# Editing an antibody against a Pseudomonas antitoxin domain protein

The target is a Pseudomonas antitoxin Xre/MbcA/ParS-like toxin-binding domain-containing protein.

Target sequence: MAKNANHWEQEAQRTLRVVETMDYATSVFGNRGLAARWMHQPARGLNRRTPIELVLTDRDGCEAVLNYLGRIEYGVYC

Starting antibody Fv, numbered sequentially along each chain: VH: EVKLVESGGGLVKPGGSLKLSCTASGIDYDNVEQSWVRQIPEKRLEWVASIRRGGKIFYPDSVKGRFTISRDNVRNILYLQMSSLRSEDTALYYCARNALLYYWGQGTLVTVSS VL: DIVMTQAAFSNPVTLGTSASISCRSTKSLVDSDGNTDLYWYLQKPGQSPQLLIYQLTNRISGVPDRFSSSGSGTDFTLRISRVEAEDVGVYYCAQKYNNRLTFGGGTKLEIK

Co-folded model of the target and the binder:
């Protein structure tokens, strides 16, 4: 029982951010392969950072990626 | 600590209506996929509604047209409006968060009986 | 919709031995990229379901490595090595095709 619950929660949160973002990207691009490629390439709307780097960093990075995907989905480009 | 708490269950007659709420606290990010899943008295799990970050909504045919999922992202409340209730809608209703259904509440019981 | 089928009960197992729980789908869960969207949940007595495995083989953080999952297109197995008393409960497989989630009927793990 002496497992570090805070450590596991942090790892789970990172996993959940990646999965949620990939699921949304797949819906936006219509294809998991397209979404995966997009996640791993620098994006103009993210100041040339990769979506996956931002998602793995923290909540704010993940929110930036999800907001950018929302703009792509509804046709609002920066 | 993430905590989901359902409320609004109760006893209702067939044809009646009921609105469930799910309050989320301790969440790191509030614009994730959110779902309602019910557990039928014989322990069967059945998905009944989801709403994605972008607002797209999905239902199985068993409840489509009778149930409406909605949310208040400011207050972190998820809703399920149920109408035209039938005896087969009797179940424990859970809310769940993210696309993996990682977080679940304790459930709220809905009983549809004459 | 895709139907997920499980037996209601596993064969009872002795503590410390292995158990296997089977799940079948009416349609292949392998997507065009070779990924398989199969999930396993455990519901312990009196508790809400908890996620164990996502995308066929990935354990969620905190799940012991004595839990493993494998399968092909329509046939899936959750294997629990060195079964402990805390593993008692009902195991559900699930899939999420086209945003439409379906669960198996659940398999109750019993200890001799």
């Amino acid at each position: 029982m002496a497992k570090n619950a805070n450590h596991w929660e942090q790892e789970a949160q990172r996993t959940l951010r990646v999965v949620e973002t990939m699921d949304y990207a797949t819906s936006v691009f219509g294809n998991r392969g397209l979404a995966a490629r997009w996640m791993h390439q620098p994006a103009r709307g993210l100041n040339r950072r990769t979506p996956i780097e931002l998602v793995l960093t923290d909540r704010d990075g993940c929110e930036a990626v999800l907001n950018y995907l929302g703009r792509i989905e509804y046709g609002v480009y920066c | 600590e993430v905590k989901l708490v359902e409320s609004g269950g109760g006893l209702v007659k067939p044809g009646g209506s009921l609105k469930l709420s799910c309050t989320a606290s301790g969440i790191d990010y509030d614009n994730v996929e959110q779902s309602w899943v019910r557990q039928i008295p014989e322990k069967r799990l059945e998905w009944v509604a989801s709403i994605r970050r972008g607002g797209k909504i999905f239902y199985p045919d068993s409840v489509k047209g009778r149930f409406t999922i909605s949310r208040d992202n400011v207050r972190n409340i998820l809703y399920l409006q149920m109408s035209s209730l039938r005896s087969e809608d009797t179940a424990l209703y859970y809310c769940a968060r993210n696309a993996l259904l990682y977080y679940w509440g304790q459930g709220t019981l809905v009983t549809v009986s004459s | 919709d895709i139907v997920m089928t499980q037996a209601a009960f596993s064969n009872p197992v002795t503590l410390g031995t292995s158990a296997s729980i089977s799940c079948r789908s009416t349609k292949s869960l392998v997507d065009s990229d070779g990924n398989t969207d199969l999930y396993w949940y455990l519901q312990k007595p009196g508790q809400s379901p908890q996620l164990l495995i996502y995308q066929l083989t990935n354990r969620i953080s905190g799940v012991p490595d004595r839990f493993s999952s494998s399968g092909s297109g329509t046939d899936f197995t959750l294997r629990i090595s060195r079964v402990e008393a805390e593993d008692v409960g009902v195991y559900y497989c699930a899939q999420k095709y086209n945003n439409r989630l379906t669960f198996g009927g659940g398999t109750k793990l019993e200890i001799k």

All structures and binding effects here, however plausible, are computed rather than measured.

## Light-chain D33->Q

If D33->Q were adopted in CDR-L1, would it be worth keeping for binding?

Result: Not especially; predicted binding barely changes. Aspartate rests against target R32 and hydrogen-bonds to the G33 backbone. Glutamine touches both without that bond, and is not kept.

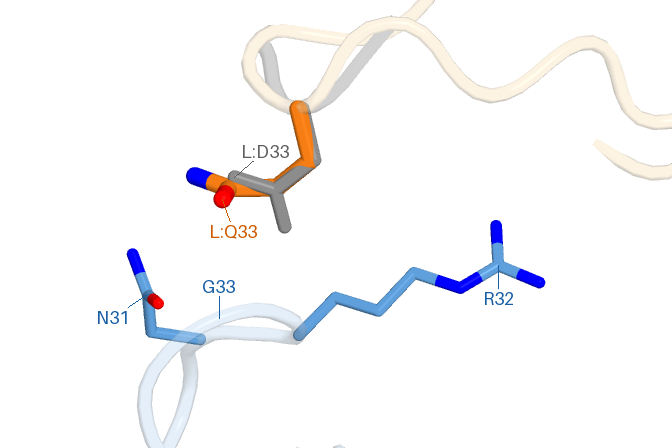
Light-chain D33->Q near target R32 and G33, with the old side chain gray, the new one orange and target residues blue. These views use one predicted model apiece and draw its polar contacts as dashes; the text follows the consensus of the predictions, so the two can differ.

## Heavy-chain G54->Y

Does G54->Y in CDR-H2 disrupt association with the target?

Result: No, modelled association is essentially unaffected. Glycine's backbone hydrogen bond to target Y74 gives way to tyrosine packing against Y24 and G70 and bonding to N67 and the L66 backbone. Heavy-chain R53 loses contact with Y24, so gains and losses may cancel. Glycine stays.

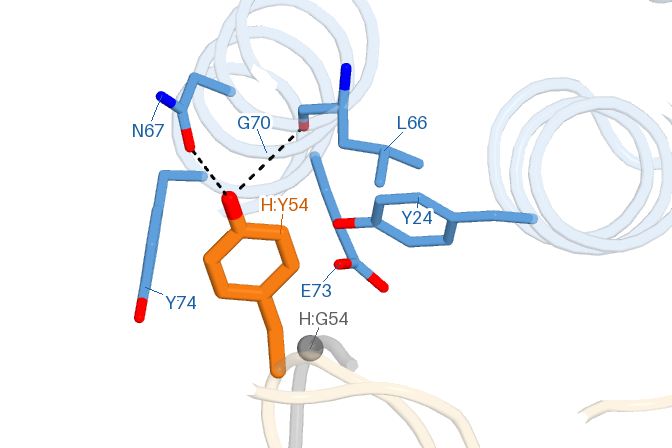
Heavy-chain G54->Y among target Y24, L66, N67, G70 and Y74.

## Heavy-chain G54->W and light-chain S61->Y

What is your verdict on G54->W with S61->Y: help, hindrance or neither?

Result: A predicted hindrance, and both are dropped. In the parent sequence, G54 bonds to target Y74, while S61 in CDR-L2 nestles against target W8, E11 and A12. The mutant has no reliable modelled placement. Crowding is plausible, but neither edit can be singled out.

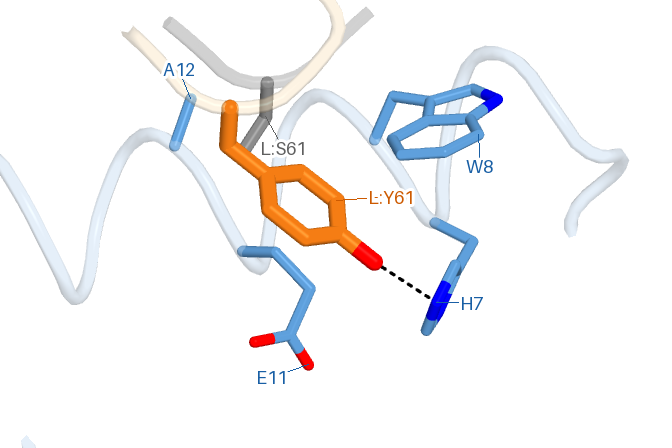
Light-chain S61->Y beside target W8, E11 and A12.

## Heavy-chain G54->S and light-chain Y54->R

Is the mutant with G54->S and Y54->R a poorer binder than the parent sequence?

Result: Yes, it is predicted to be poorer, and is set aside. The edits alter the glycine bonded to target Y74 and a framework tyrosine lying against target T15. The mutant's placement is too uncertain for contacts to explain the decline.

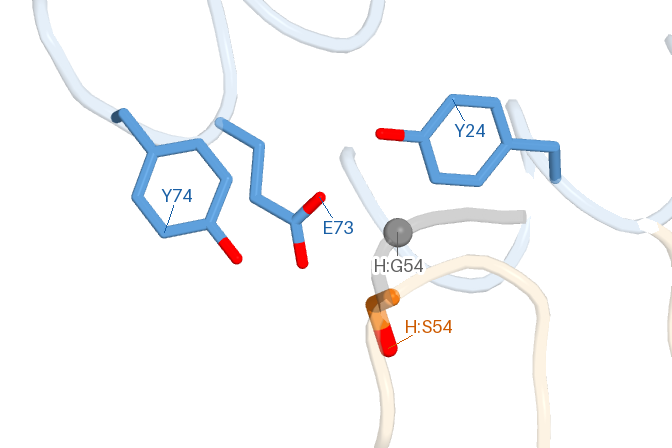
Heavy-chain G54->S near target Y24, E73 and Y74.

## Heavy-chain N98->Y and light-chain I60->F

Judge the mutant with N98->Y and I60->F: does binding drop?

Result: No, predicted binding climbs sharply, and this becomes the parent sequence. In CDR-H3, N98 only grazes target L16 and E20, whereas tyrosine packs against both. In CDR-L2, I60 brushes target T15, whereas phenylalanine covers A12, T15 and L16. Neighboring light-chain S61 gains a hydrogen bond to the target's W8 backbone. The rings probably bury more of the helix's nonpolar surface, though the credit belongs to the pair.

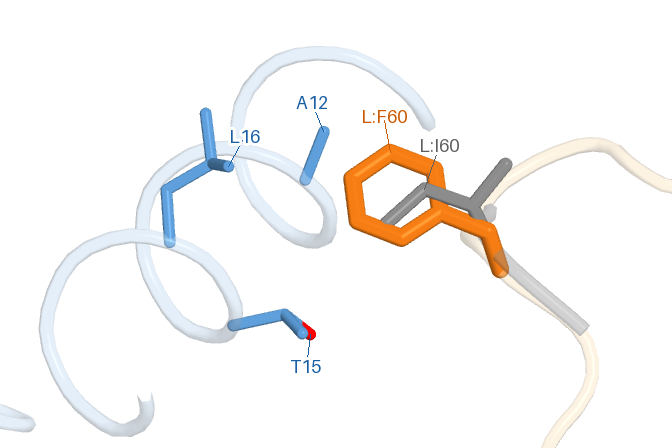
Light-chain I60->F against target A12, T15 and L16.

## Heavy-chain Y98->N and Y103->R

If Y98->N and Y103->R were adopted in CDR-H3, would they be worth keeping?

Result: No, predicted binding declines steeply, so both tyrosines stay. Position 98 exchanges packing on target L16 and E20 for a hydrogen bond to E20. Position 103 exchanges a hydrogen bond to target Q13 for a salt bridge with E9. Heavy-chain E33 also loses its backbone bond to E20. The new polar contacts apparently cannot cover these losses, though each edit's share is unknown.

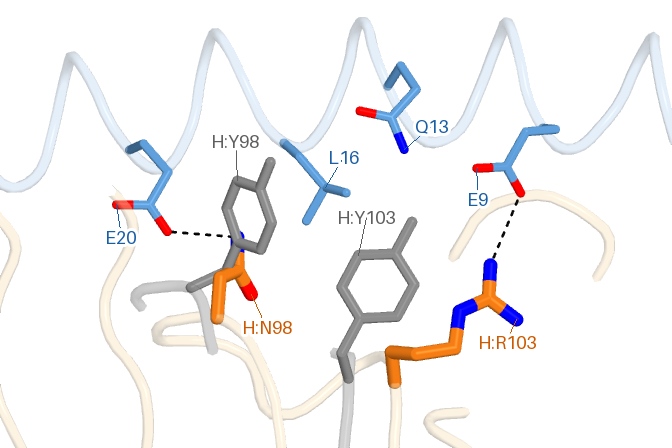
Heavy-chain Y98->N and Y103->R beside target E9, Q13, L16 and E20.

## Light-chain N35->Y

Does N35->Y in CDR-L1 disrupt association?

Result: No, computed association is about the same. Both side chains lean on target R32, so the ring finds no new partner. Asparagine remains.

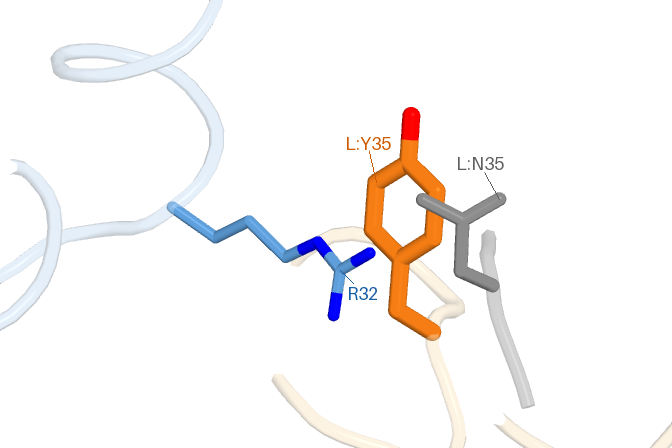
Light-chain N35->Y next to target R32.

## Light-chain F60->N

Is F60->N a help, a hindrance or neither?

Result: A hindrance, by prediction. Phenylalanine's packing against target A12, T15 and L16 disappears, as asparagine makes no lasting contact. Heavy-chain V32 and L100 also lose their contacts with target E20 and L16, respectively. This single edit suggests that the patch needs nonpolar bulk, and F60 stays.

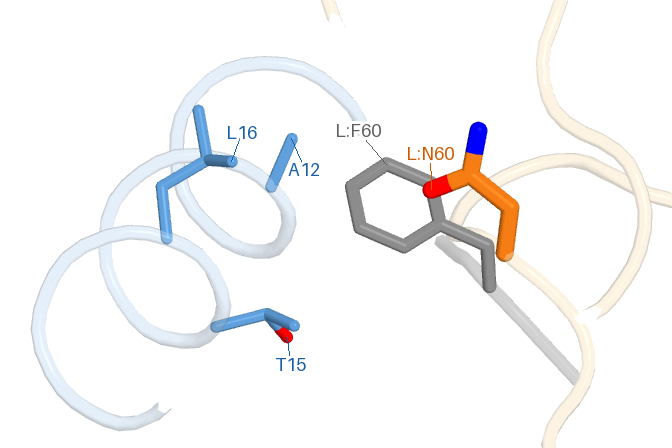
Light-chain F60->N facing target A12, T15 and L16.

## Heavy-chain R52->V

Is the R52->V mutant in CDR-H2 a poorer binder than the parent sequence?

Result: No, it is predicted to be equivalent. Arginine forms a salt bridge with target D23 and bonds to its backbone, while valine makes no stable contact. Heavy-chain E33 loses both its backbone bond to target E20 and its like-charge closeness to that residue, so the changes may offset. R52 is retained.

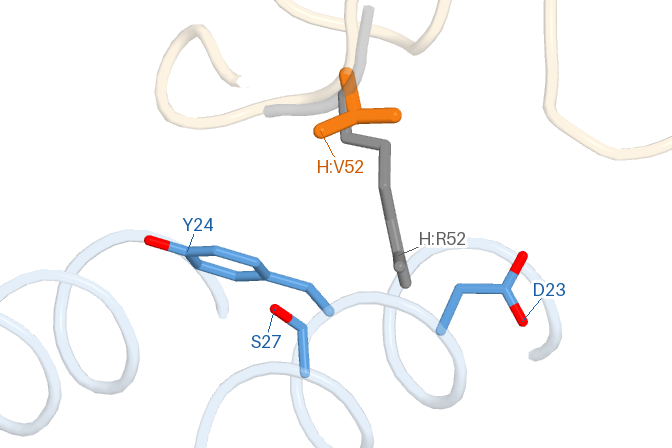
Heavy-chain R52->V near target D23, Y24 and S27.

## Light-chain D33->Q in the current parent sequence

Judge D33->Q on this background: does binding drop?

Result: No, it holds steady in the prediction. Aspartate here only skims target R32 and G33, and glutamine settles against G33. Heavy-chain G54 loses its bond to target Y74 without evident cost. The edit is left out.

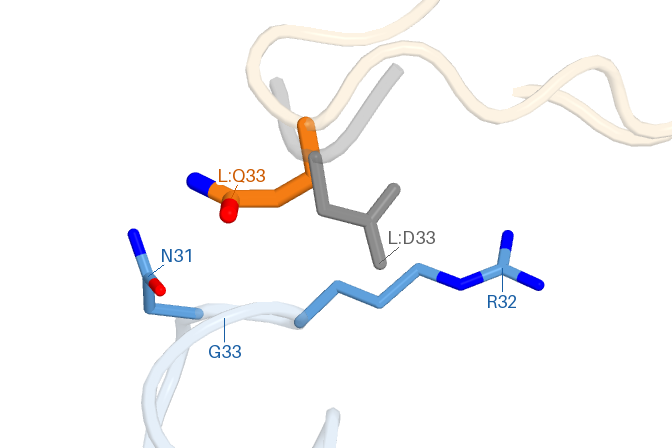
Light-chain D33->Q beside target N31, R32 and G33.

## Heavy-chain D28->E

If D28->E were adopted in CDR-H1, would it be worth keeping?

Result: Yes, predicted binding improves, and the edit joins the parent sequence. Aspartate has only glancing contact with target Q13 and R59. Glutamate packs against R59, with a backbone hydrogen bond to it, and heavy-chain Y29 gains contact with target E63. The charge is unchanged, so the extra length may seat the loop better.

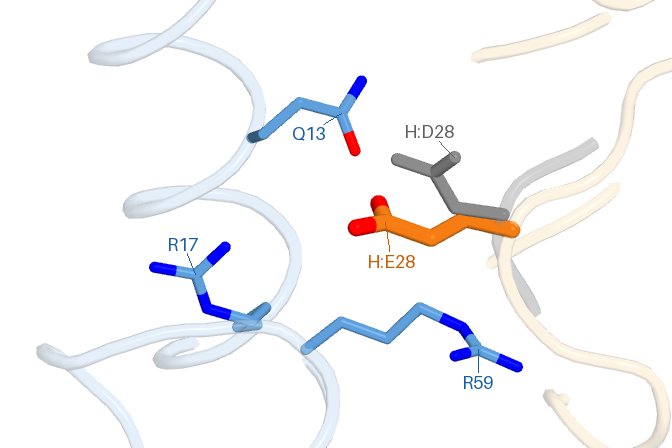
Heavy-chain D28->E near target Q13, R17 and R59.

## Light-chain S61->G

Does S61->G disrupt association?

Result: Yes, modelled association is severely disrupted. Serine hydrogen-bonds to target E11 and the W8 backbone and packs against E11 and A12; glycine scarcely reaches them. Losing the hydroxyl, and perhaps loosening the loop, could explain the cost. Serine stays.

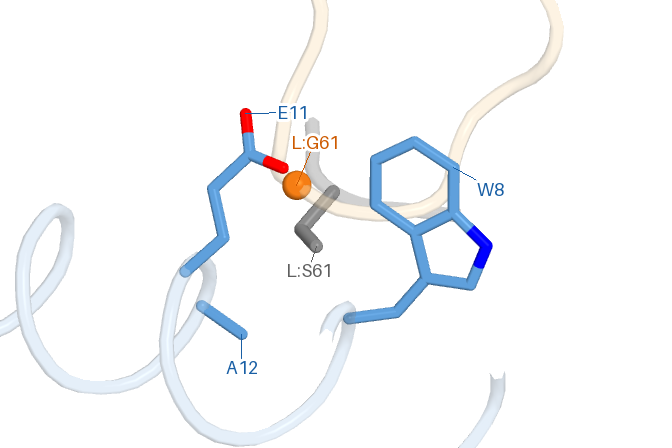
Light-chain S61->G against target W8, E11 and A12.

## Heavy-chain R53->I

Your verdict on R53->I in CDR-H2: help, hindrance or neither?

Result: Neither, really, as predicted binding is similar. Arginine packs against target Y24 and L66, forms a salt bridge with E63 and hydrogen-bonds to N67. Isoleucine keeps the packing and adds E20 but gives up the polar links, while nearby CDR-H1 contacts reshuffle. It is not carried forward.

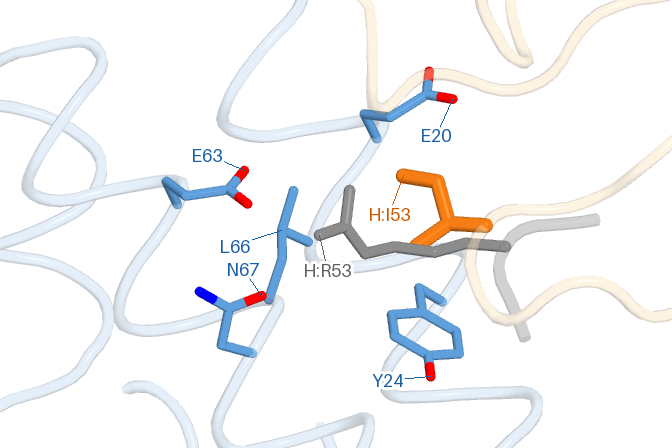
Heavy-chain R53->I among target E20, Y24, E63, L66 and N67.

## Heavy-chain R53->S

Is the R53->S mutant a poorer binder than the parent sequence?

Result: No, it is predicted to be better, and becomes the parent sequence. Of arginine's partners, serine keeps only target Y24, and heavy-chain D30 now lies near the like-charged target E63. These contacts do not explain the gain. Since isoleucine brings no benefit, small size may matter more than removing the charge.

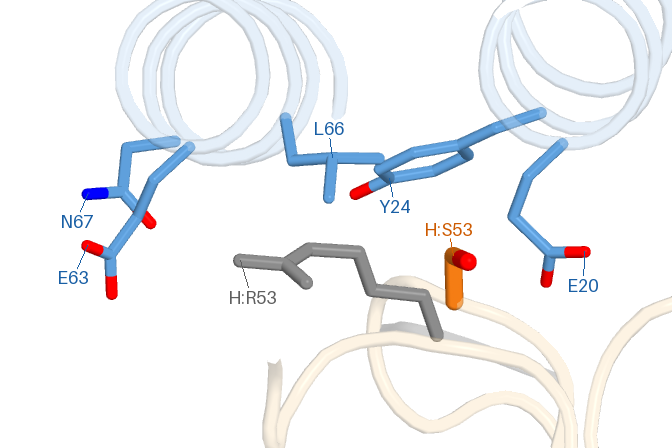
Heavy-chain R53->S among target E20, Y24, E63, L66 and N67.

## Light-chain D37->S

Judge the D37->S mutant in CDR-L1: does binding drop?

Result: No, computed binding holds steady. Aspartate's salt bridge with target R32 vanishes and serine offers no replacement, but heavy-chain D30 is no longer close to target E63. The bridge may be worth little, or eased repulsion may compensate. D37 stays.

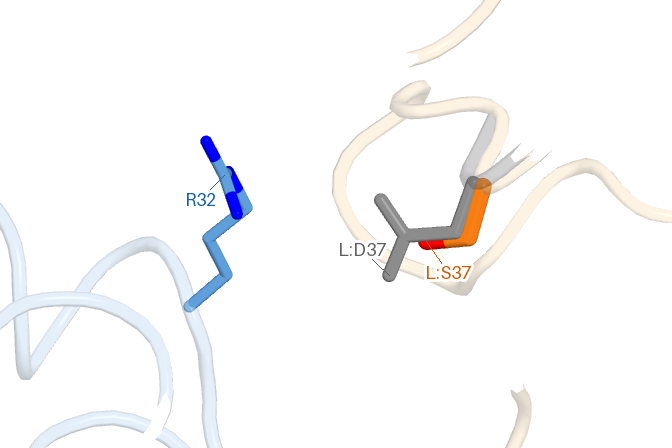
Light-chain D37->S near target R32.

## Light-chain D33->S

If D33->S were adopted, would it be worth keeping?

Result: Not especially; expected binding hardly moves. Aspartate now bonds to the target backbone at R32 and G33, and serine preserves only the G33 bond. As with glutamine, the charge seems dispensable. The parent sequence is unchanged.

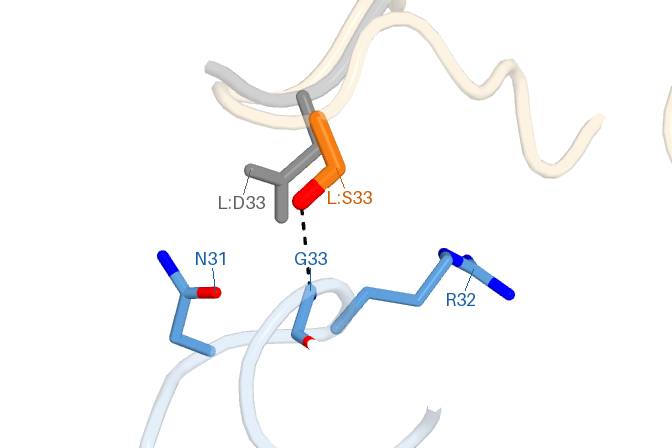
Light-chain D33->S beside target N31, R32 and G33.

## Heavy-chain N31->D

Does N31->D in CDR-H1 disrupt association?

Result: No, predicted association is largely unaffected. Asparagine brushes target Y24 and L66, and aspartate only L66, so the position seems peripheral. A new hydrogen bond from light-chain N99 to target S27 brings no clear advantage, and the edit is not kept.

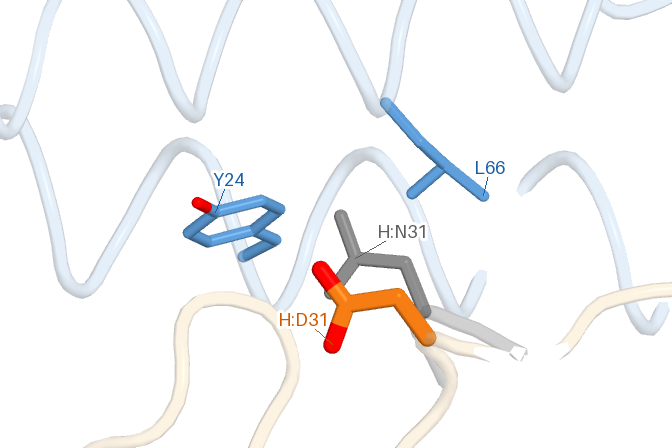
Heavy-chain N31->D near target Y24 and L66.

## What this target wants from a binder

The best design carries heavy-chain D28->E, R53->S and N98->Y with light-chain I60->F. It has a confidently modelled interface and is predicted to bind far better than the start.

Final sequence: VH: EVKLVESGGGLVKPGGSLKLSCTASGIEYDNVEQSWVRQIPEKRLEWVASIRSGGKIFYPDSVKGRFTISRDNVRNILYLQMSSLRSEDTALYYCARYALLYYWGQGTLVTVSS VL: DIVMTQAAFSNPVTLGTSASISCRSTKSLVDSDGNTDLYWYLQKPGQSPQLLIYQLTNRFSGVPDRFSSSGSGTDFTLRISRVEAEDVGVYYCAQKYNNRLTFGGGTKLEIK

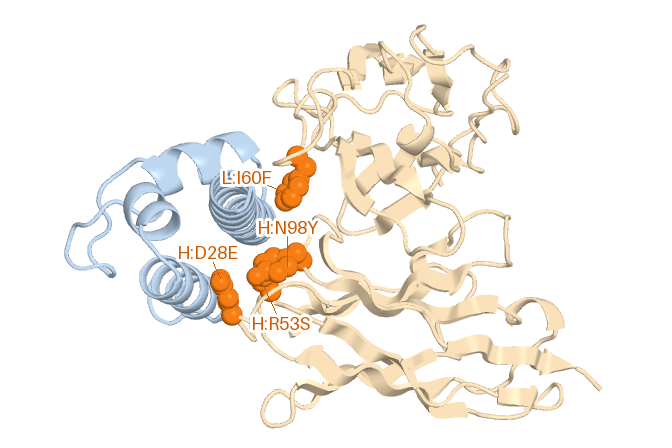
The final complex, with the target pale blue, the binder pale orange and side chains that differ from the start as orange spheres.

The predictions favor covering the target helix from W8 to E20. That means aromatic rings at light-chain 60 and, less certainly, heavy-chain 98 around target L16, with light-chain S61 supplying a small hydrogen-bonding side chain near W8. Heavy-chain L100 and Y102 and light-chain Y54 add packing along this helix. Farther across the interface, the predictions prefer heavy-chain E28 at target R59, beside the well-packed heavy-chain Y29, and a small serine at heavy-chain 53 against target Y24.

Light-chain 33, 35 and 37 around target R32 tolerate the substitutions tried, and salt bridges alone are a poor guide to predicted binding. The predictions argue against trading the central rings for polar side chains or removing the light-chain S61 side chain. Tyrosine at light-chain 61 and arginine at light-chain 54 also deserve caution, although each is tested only alongside an edit of heavy-chain G54.